# Side-chain changes in a nanobody modelled against a J domain-containing protein

The starting design is a nanobody that sits against a helical surface and neighbouring loop of a J domain-containing protein from Gammaproteobacteria. All structures and outcomes here are computed predictions, and real binding may differ.

Target sequence: MEKFSWLLMDSDKLEESFQELRILVPKELGLEGLLTIDRKEDLLKVIDSYRKSVEFYSKDKYFISEKRKLAFLLKKHEKGVFDKELGITKKHYIDKVAAKEWKAKLAKEFHPDKNQGDTSLDYDEITSYINKIYNRMVGKA

Starting nanobody: QVQLVESGGGLVQAGGSLRLSCAASGFTFSGIFMAWYRQAPGKEREWVAAIFVVLDSTKYADSVKGRFTISRDNAKNTVYLQMNSLKPEDTAVYYCYVLSASRYWGQGTQVTVSA

Predicted structure:
Amino acid sequence: MEKFSWLLMDSDKLEESFQELRILVPKELGLEGLLTIDRKEDLLKVIDSYRKSVEFYSKDKYFISEKRKLAFLLKKHEKGVFDKELGITKKHYIDKVAAKEWKAKLAKEFHPDKNQGDTSLDYDEITSYINKIYNRMVGKA
Amino acid sequence: QVQLVESGGGLVQAGGSLRLSCAASGFTFSGIFMAWYRQAPGKEREWVAAIFVVLDSTKYADSVKGRFTISRDNAKNTVYLQMNSLKPEDTAVYYCYVLSASRYWGQGTQVTVSA
């Protein structure tokens, strides 16, 4: 299971994956050994609280639109987390042409020049995350 | 932006008490997890007490159970650590920690317990 993938799961998926997530969620939050999740209701409370925290601090309502969902995923990307949701495959890590095409696609959508009237997102920050992910794909770290 | 400011540390005799406070400042925040950690000279930082906000539960390291109590005041965005029956081995810098969308640490407050 990809890191932080549980942020995007619906309730049915969360319940189906409970036995895995009760261990994984505390670990990915950095609370392994401290947070114990014994009940499905408790798992949902923790996940919902973290979702609300992300929405509050970003000033954006992630998951209102695909663009805002992509902005959240770009910000939280780490070691392949959310690759599938960002349109990233193993090919992007070995084929520099594919990586460059991915970067160009995302950069076109989030370019500050094309989004000058939208102050709800920080497009310079989002662009920096796109570049950071691209650099990891091509080994520039 | 969130800032955490600890207070209430100082010098105290063994058997004494101190109350640490951690005030969160900045615009409204919500935390999943609030905790006190401590670091003694030459040792790694260790957790001491924790509150799991949405689970309405607390947890304590074995070394402080029965002596320390973590609490919070939701209206003030403040977490407290009441430390009773202090021992010289409780001497450390105490750090407030908040997990929300990001991880936040306070600057630390020195607690020194003399024999």
């Amino acid at each position: 299971m990809e890191k932080f993938s549980w942020l995007l799961m619906d309730s049915d998926k969360l319940e189906e994956s409970f036995q895995e997530l009760r261990i994984l969620v505390p670990k990915e939050l950095g609370l392994e050994g401290l947070l114990t999740i014994d009940r499905k209701e408790d798992l949902l409370k923790v996940i919902d609280s973290y979702r609300k925290s992300v929405e509050f601090y970003s000033k954006d309502k992630y998951f209102i639109s695909e663009k805002r969902k992509l902005a959240f995923l770009l910000k939280k990307h780490e070691k392949g987390v959310f690759d599938k949701e960002l349109g990233i495959t193993k090919k992007h890590y070995i084929d520099k042409v594919a990586a460059k095409e991915w970067k160009a696609k995302l950069a076109k959508e989030f370019h500050p020049d094309k989004n000058q009237g939208d102050t709800s997102l920080d497009y310079d920050e989002i662009t920096s995350y796109i570049n950071k992910i691209y650099n990891r794909m091509v080994g520039k770290a | 932006q969130v800032q955490l400011v600890e207070s209430g540390g100082g010098l105290v005799q063994a058997g004494g008490s101190l109350r640490l406070s951690c005030a969160a400042s900045g615009f409204t925040f919500s935390g999943i997890f609030m905790a006190w950690y401590r670091q003694a000279p030459g040792k790694e930082r260790e957790w001491v007490a924790a509150i799991f906000v949405v689970l309405d539960s607390t947890k304590y390291a074995d070394s402080v159970k029965g002596r320390f109590t973590i609490s919070r005041d939701n209206a003030k965005n403040t977490v407290y650590l009441q430390m009773n029956s202090l021992k010289p081995e409780d001497t450390a810098v105490y750090y407030c920690y908040v997990l929300s969308a990001s991880r936040y640490w306070g600057q630390g407050t020195q607690v020194t317990v003399s024999a």

Numbering is sequential along each chain, without an antibody scheme. In the binder's CDR1, T28 meets target F56, I32 meets S49 and Y50, and F33 covers L31 and L34. Binder W47, F52 and K59 also gather around target L34, while V54 and L55 of CDR2 lie against helical K45 and V46. In CDR3, L99 touches target L29 and L31, and A101 touches S53 and V54.

## 1. V54P

Binder V54, which rests on target K45, V46 and S49, becomes proline. The variant ranks higher and becomes the working design. Proline keeps the same partners, so the benefit may come from its ring restraining CDR2 in a suitable shape.

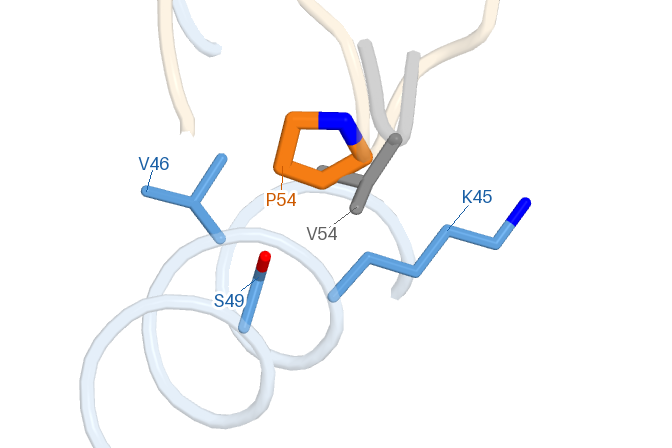
V54P beside target K45, V46 and S49, with the old side chain gray, the new one orange and target residues blue. Throughout, dashed lines are the polar contacts of just the one model drawn; some don't hold up in repeat predictions, and the text doesn't count them.

## 2. F52Q and P54W

Glutamine replaces binder F52, which lies on target L34 and L35, and tryptophan replaces P54 beside K45, V46 and S49. The pair is predicted to impair binding severely, and no reliable pose emerges. Lost cover for the leucines or crowding at the helix could be responsible.

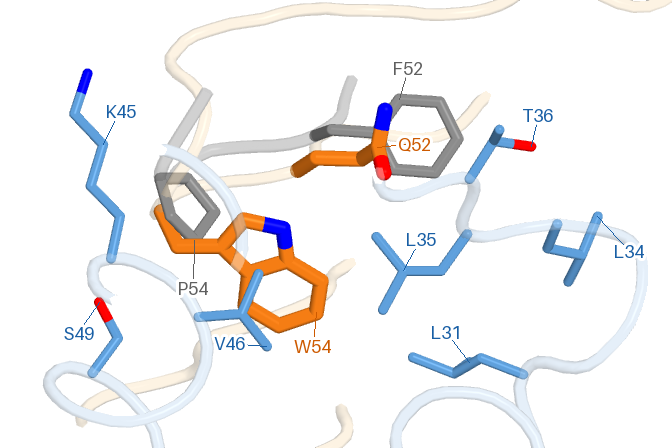
F52Q and P54W with target L34, L35, K45, V46 and S49.

## 3. I32E, L55D and K59R

Binder I32 touches target L29, S49 and Y50, and L55 touches D42, K45 and V46. Both become acidic, while K59, hydrogen-bonded to the target L34 backbone, becomes arginine. This variant ranks far below the working design and cannot be placed with confidence. Burying carboxylates is probably costly, especially near target D42.

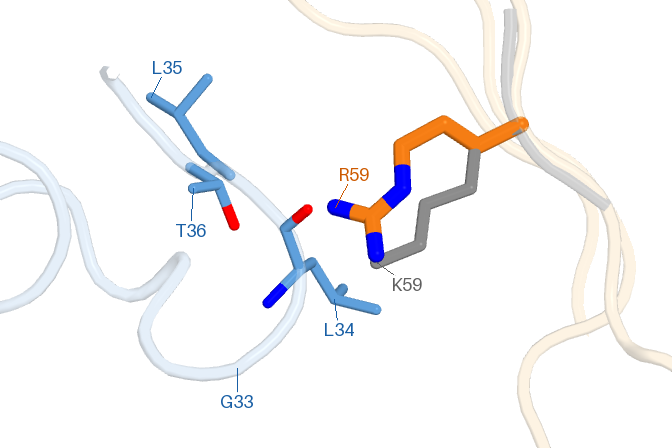
K59R near target G33, L34, L35 and T36, with the variant laid onto the earlier pose.

## 4. F52D, K59G and S100G

Aspartate replaces binder F52 over target L34 and L35. Glycines replace K59, which bonds to the L34 backbone, and S100, which grazes target Y50 and S53. A much weaker binder is expected, and its placement is uncertain. Charge plausibly suits the leucine patch poorly, and the glycines may loosen the binder's backbone.

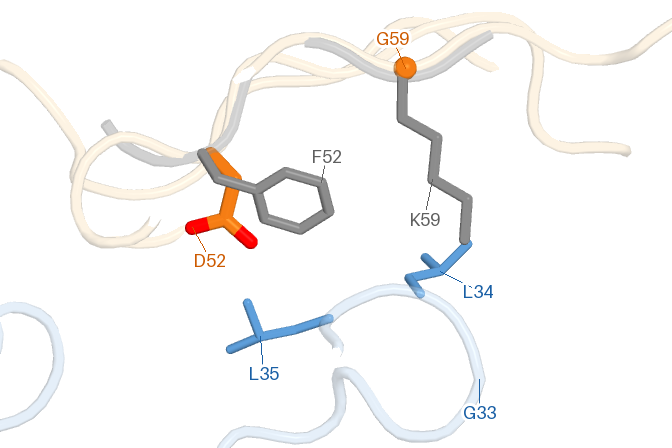
F52D and K59G by target G33, L34 and L35, superposed on the earlier pose.

## 5. F33Y and F52W

This round enlarges binder F33, on target L31 and L34, and F52, on L34 and L35. The result ranks far lower, with no dependable pose. Both residues stay aromatic, which suggests that the leucine patch has limited tolerance for extra bulk or polar ring groups.

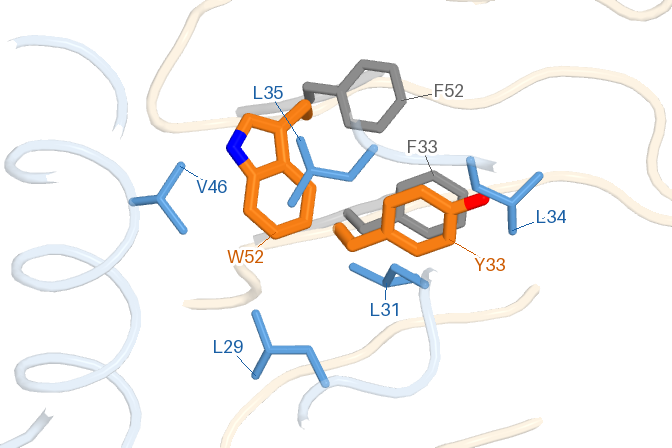
F33Y and F52W among target L29, L31, L34, L35 and V46.

## 6. I32V and P54V

Binder I32, against target L29, S49 and Y50, shortens to valine, and P54, against K45, V46 and S49, reverts to valine. These changes are predicted to impair binding. V32 keeps S49 and Y50 but loses L29, while position 54 keeps its partners. Given round 1, removing proline probably explains at least part of the decline.

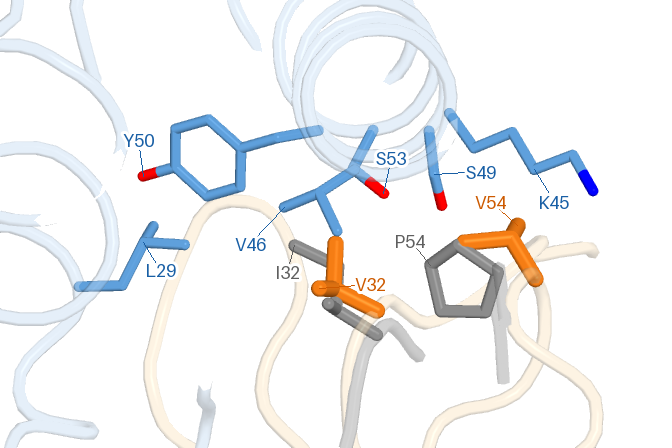
I32V and P54V with target L29, K45, V46, S49 and Y50.

## 7. T28I and G31P

Isoleucine and proline replace binder T28 and G31, neither of which touches the target steadily in the working design. The variant is expected to be a stronger binder, and both changes are kept.

I28 only brushes target Y57, and P31 makes no lasting contact. However, neighbouring F29 now lies against target K52 and F56 and hydrogen-bonds through its backbone to S53. The changes probably act indirectly by reshaping CDR1, although their separate contributions are unknown.

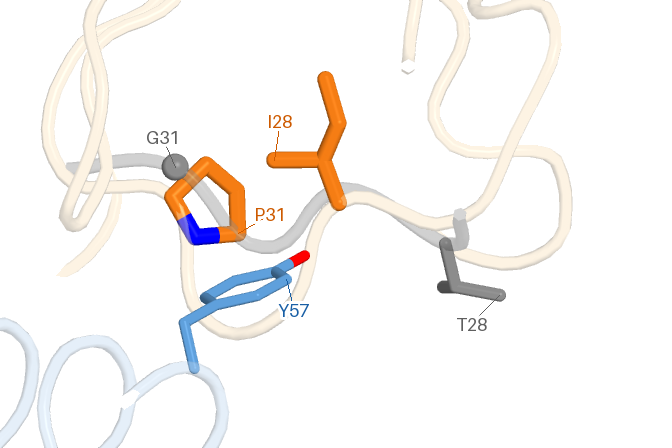
T28I and G31P shown with target Y57.

## 8. F29V

Valine replaces binder F29, which contacts target K52, F56 and Y57 and bonds through its backbone to S53 and Y57. The ranking is essentially unchanged, and the working design retains F29. Valine loses K52 but preserves the other contacts, and binder S30 gains a hydrogen bond to target S49. The aromatic ring therefore seems dispensable in this setting.

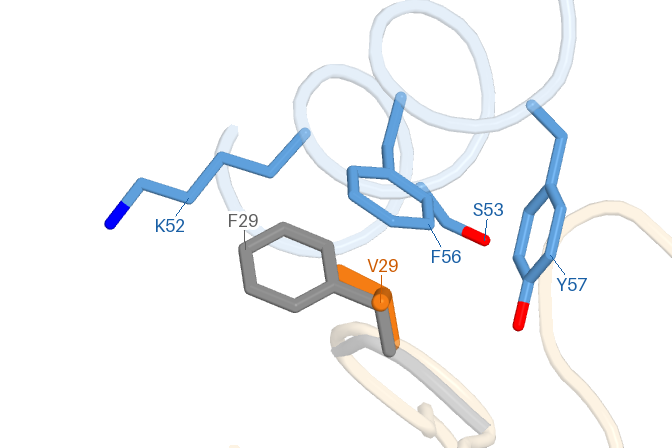
F29V against target K52, S53, F56 and Y57.

## 9. I32L, F33V and R103I

Binder I32, on target S49 and Y50, becomes leucine, and F33, on L31 and L34, becomes valine. R103, hydrogen-bonded to the target L29 backbone, becomes isoleucine. Together they are predicted to improve binding, and all enter the working design.

L32 now meets target V46, V33 keeps L31, and I103 has no persistent partner. Binder A50 and K59 settle against target L34, and S30 bonds to S49. The F29 backbone bond to target S53 disappears, as do the contacts of S30 with K52 and P54 with V46. A smaller residue 33 may let the leucine patch seat differently, but no change is tested alone.

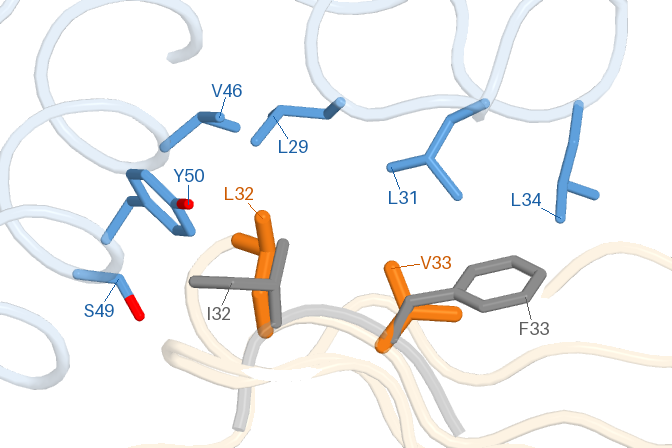
I32L and F33V with target L31, L34, V46, S49 and Y50.

## 10. F29Y and F52M

Binder F29, beside target K52, F56 and Y57, gains a hydroxyl, and F52, on L34 and L35, becomes methionine. The design ranks much lower. M52 retains both leucines, but Y29 keeps only K52, and the hydrogen bonds from binder F27 to Y57 and S30 to S49 vanish. This points to a displaced CDR1, though methionine may also contribute.

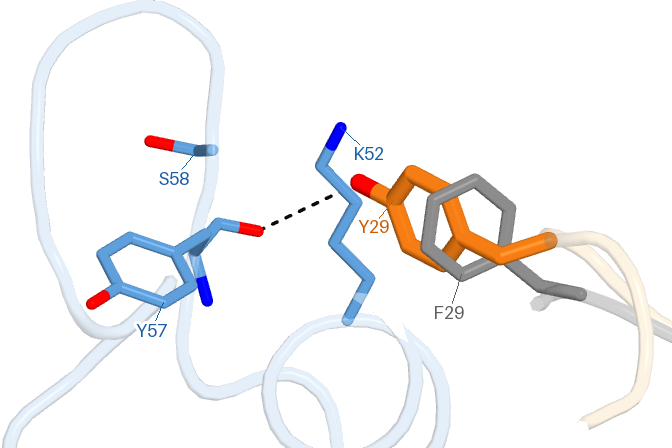
F29Y near target K52, Y57 and S58, with the old binder laid onto the new pose.

## 11. F29Y, L32D and L55Q

Tyrosine replaces binder F29 at target K52, F56 and Y57, aspartate replaces L32 at V46, and glutamine replaces L55 at D42, K45 and V46. Predicted binding is greatly impaired, and the model finds no convincing arrangement. Surrounding nonpolar V46 with polar groups is one likely cost.

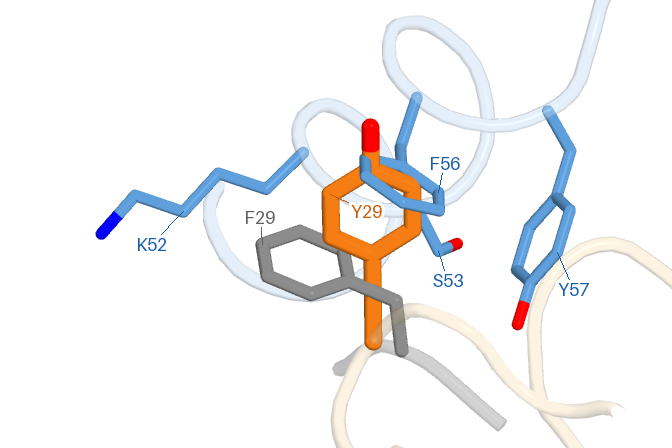
F29Y with target K52, S53, F56 and Y57, the variant overlaid on the earlier pose.

## 12. S100F and A101L

In binder CDR3, S100 lightly touches target Y50, S53 and Y57, while A101 nestles against S53, V54 and Y57 and bonds through its backbone to S53. Changing them to phenylalanine and leucine is expected to give a far weaker binder. The pose is unresolved, perhaps because this loop runs too close to the helix for larger side chains.

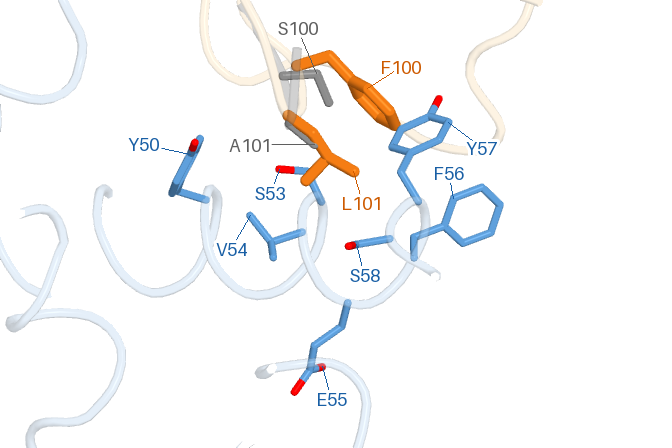
S100F and A101L by target Y50, S53, V54 and Y57, placed on the earlier pose.

## 13. L32Q, V33A and Y97W

Binder L32, on target V46, becomes glutamine, while V33 and Y97, both on target L31, become alanine and tryptophan. The combination ranks far lower. Q32 bonds to the V46 backbone and touches S49 and Y50. W97 stays on L31, but A33 scarcely reaches it, and binder A50 leaves L34. The new hydrogen bond apparently cannot offset poorer nonpolar packing.

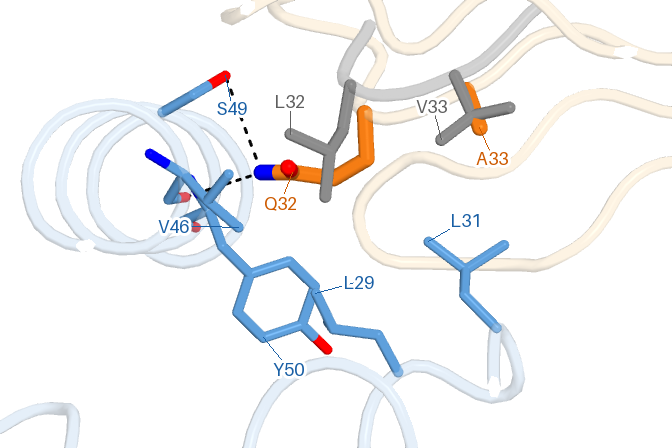
L32Q and V33A with target L29, L31, V46, S49 and Y50.

## 14. L55Q and L99I

Glutamine replaces binder L55 at target D42, K45 and V46, and isoleucine replaces L99 at L31. The model predicts sharply impaired binding. Q55 loses K45, while I99 keeps L31. Elsewhere, binder L32 and P54 gain contacts, but K59 no longer rests on target L34, nor A101 on Y57. An amide beside V46 may be unfavorable, though altered branching at position 99 could also matter.

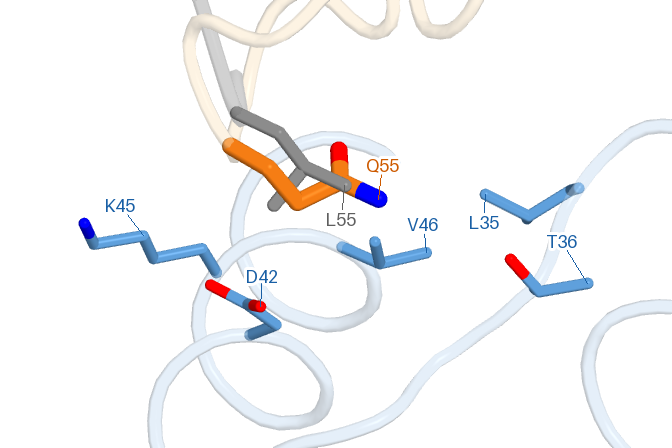
L55Q beside target L35, T36, D42, K45 and V46.

## 15. F27Y, I28M and L55R

Binder F27, whose backbone bonds to target Y57, becomes tyrosine, and I28, which skims Y57, becomes methionine. Arginine replaces L55 at D42, K45 and V46. The variant ranks much lower and lacks a trustworthy pose. Arginine could in principle pair with D42, but nearby K45 and V46 may disfavor its charge.

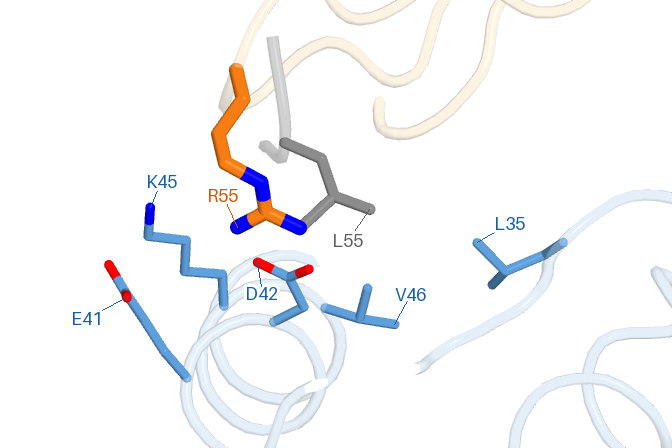
L55R near target E41, D42, K45 and V46, superposed on the earlier pose.

## 16. V33L

Binder V33, in contact with target L31, becomes leucine. A weaker binder is expected. L33 touches target L34 instead of L31. This isolated change suggests that compact, beta-branched valine fits against L31 better than the longer leucine.

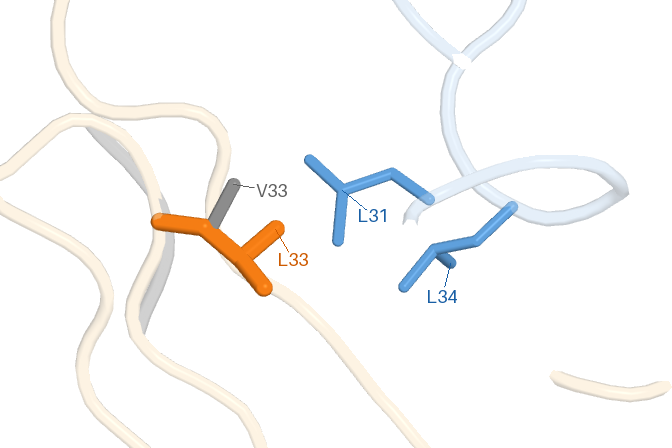
V33L with target L31 and L34.

## 17. F29S, L55F and Y97F

Serine replaces binder F29 at target K52, F56 and Y57. Phenylalanine replaces both L55, at D42, K45 and V46, and Y97, at L31. This set ranks lower than the working design. Both phenylalanines keep their predecessors' partners, but S29 only grazes target K52, S53 and E55. Binder F27 loses its bond to Y57, and S30 exchanges its bonding to S49 for S53. Weaker CDR1 anchoring is a plausible cause.

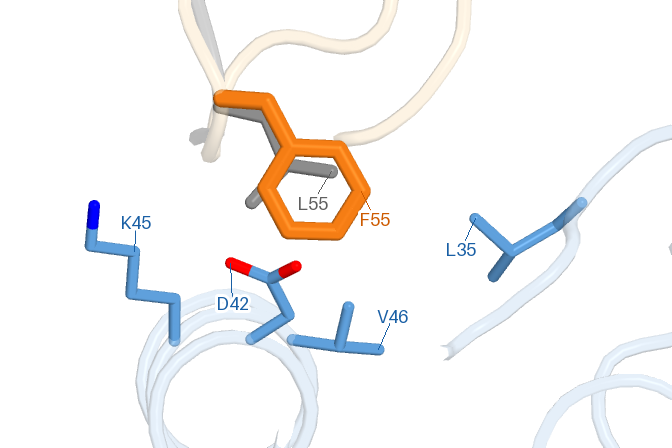
L55F by target L35, D42, K45 and V46, with the old binder overlaid on the new pose.

## 18. S30E and L55S

Binder S30, which hydrogen-bonds to target S49 and touches S53, becomes glutamate, and L55, on D42, K45 and V46, becomes serine. The pair is predicted to impair binding heavily, leaving the pose uncertain. Glutamate may be too long for the close bonding to S49, and serine too small and polar to cover V46.

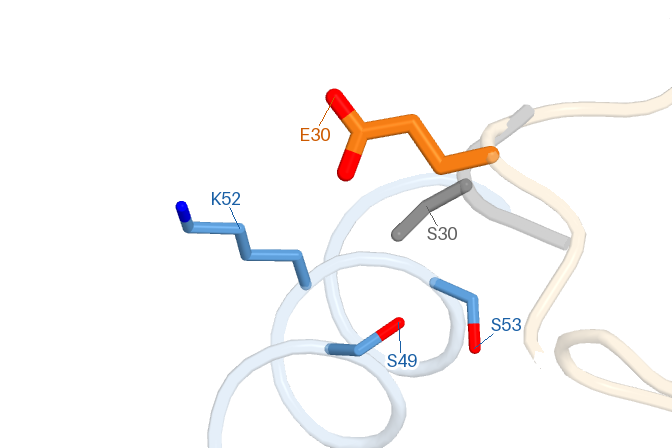
S30E near target S49, K52 and S53, with the variant set on the earlier pose.

## What the predictions favor

The best design comes from round 9 and ranks far higher than the start, with a confidently modelled interface. It carries T28I, G31P, I32L, F33V, V54P and R103I.

Final nanobody: QVQLVESGGGLVQAGGSLRLSCAASGFIFSPLVMAWYRQAPGKEREWVAAIFVPLDSTKYADSVKGRFTISRDNAKNTVYLQMNSLKPEDTAVYYCYVLSASIYWGQGTQVTVSA

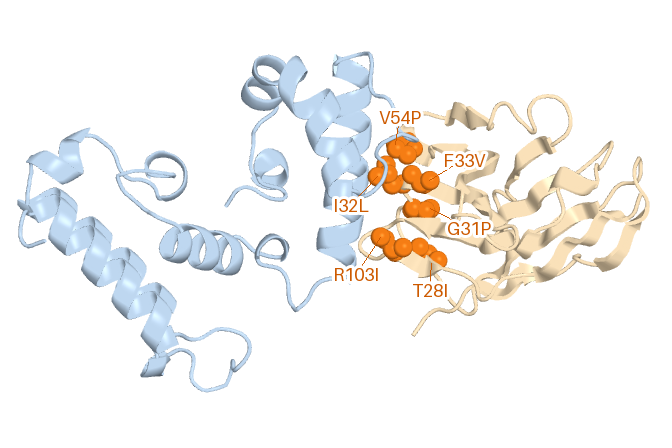
The final complex, with the target pale blue, the binder pale orange and side chains that differ from the start as orange spheres.

The predictions favor closely fitted nonpolar cover for the target's loop leucines. Binder V33, Y97 and L99 surround L31, while W47, A50, F52 and K59 meet L34, with F52 extending to L35 and K59 bonding to the L34 backbone. Valine is preferred to leucine at position 33.

Along the helix, the favored binder places leucines 32 and 55 on target V46, a small hydrogen-bonding S30 at S49, and a compact A101 against S53, V54 and Y57. The backbones of binder residues 27 and 29 bond to Y57, and a hydrophobic residue 29 covers F56 and Y57, with valine matching phenylalanine where tested. Proline helps at position 54, and P31 helps as a pair with I28, probably through loop shape.

The predictions argue against charged or polar replacements at binder positions 32, 52 and 55, hydroxyl-bearing residues at 29, and added bulk at 100 and 101. These cautions come from combined changes, so the cost of each alone remains uncertain.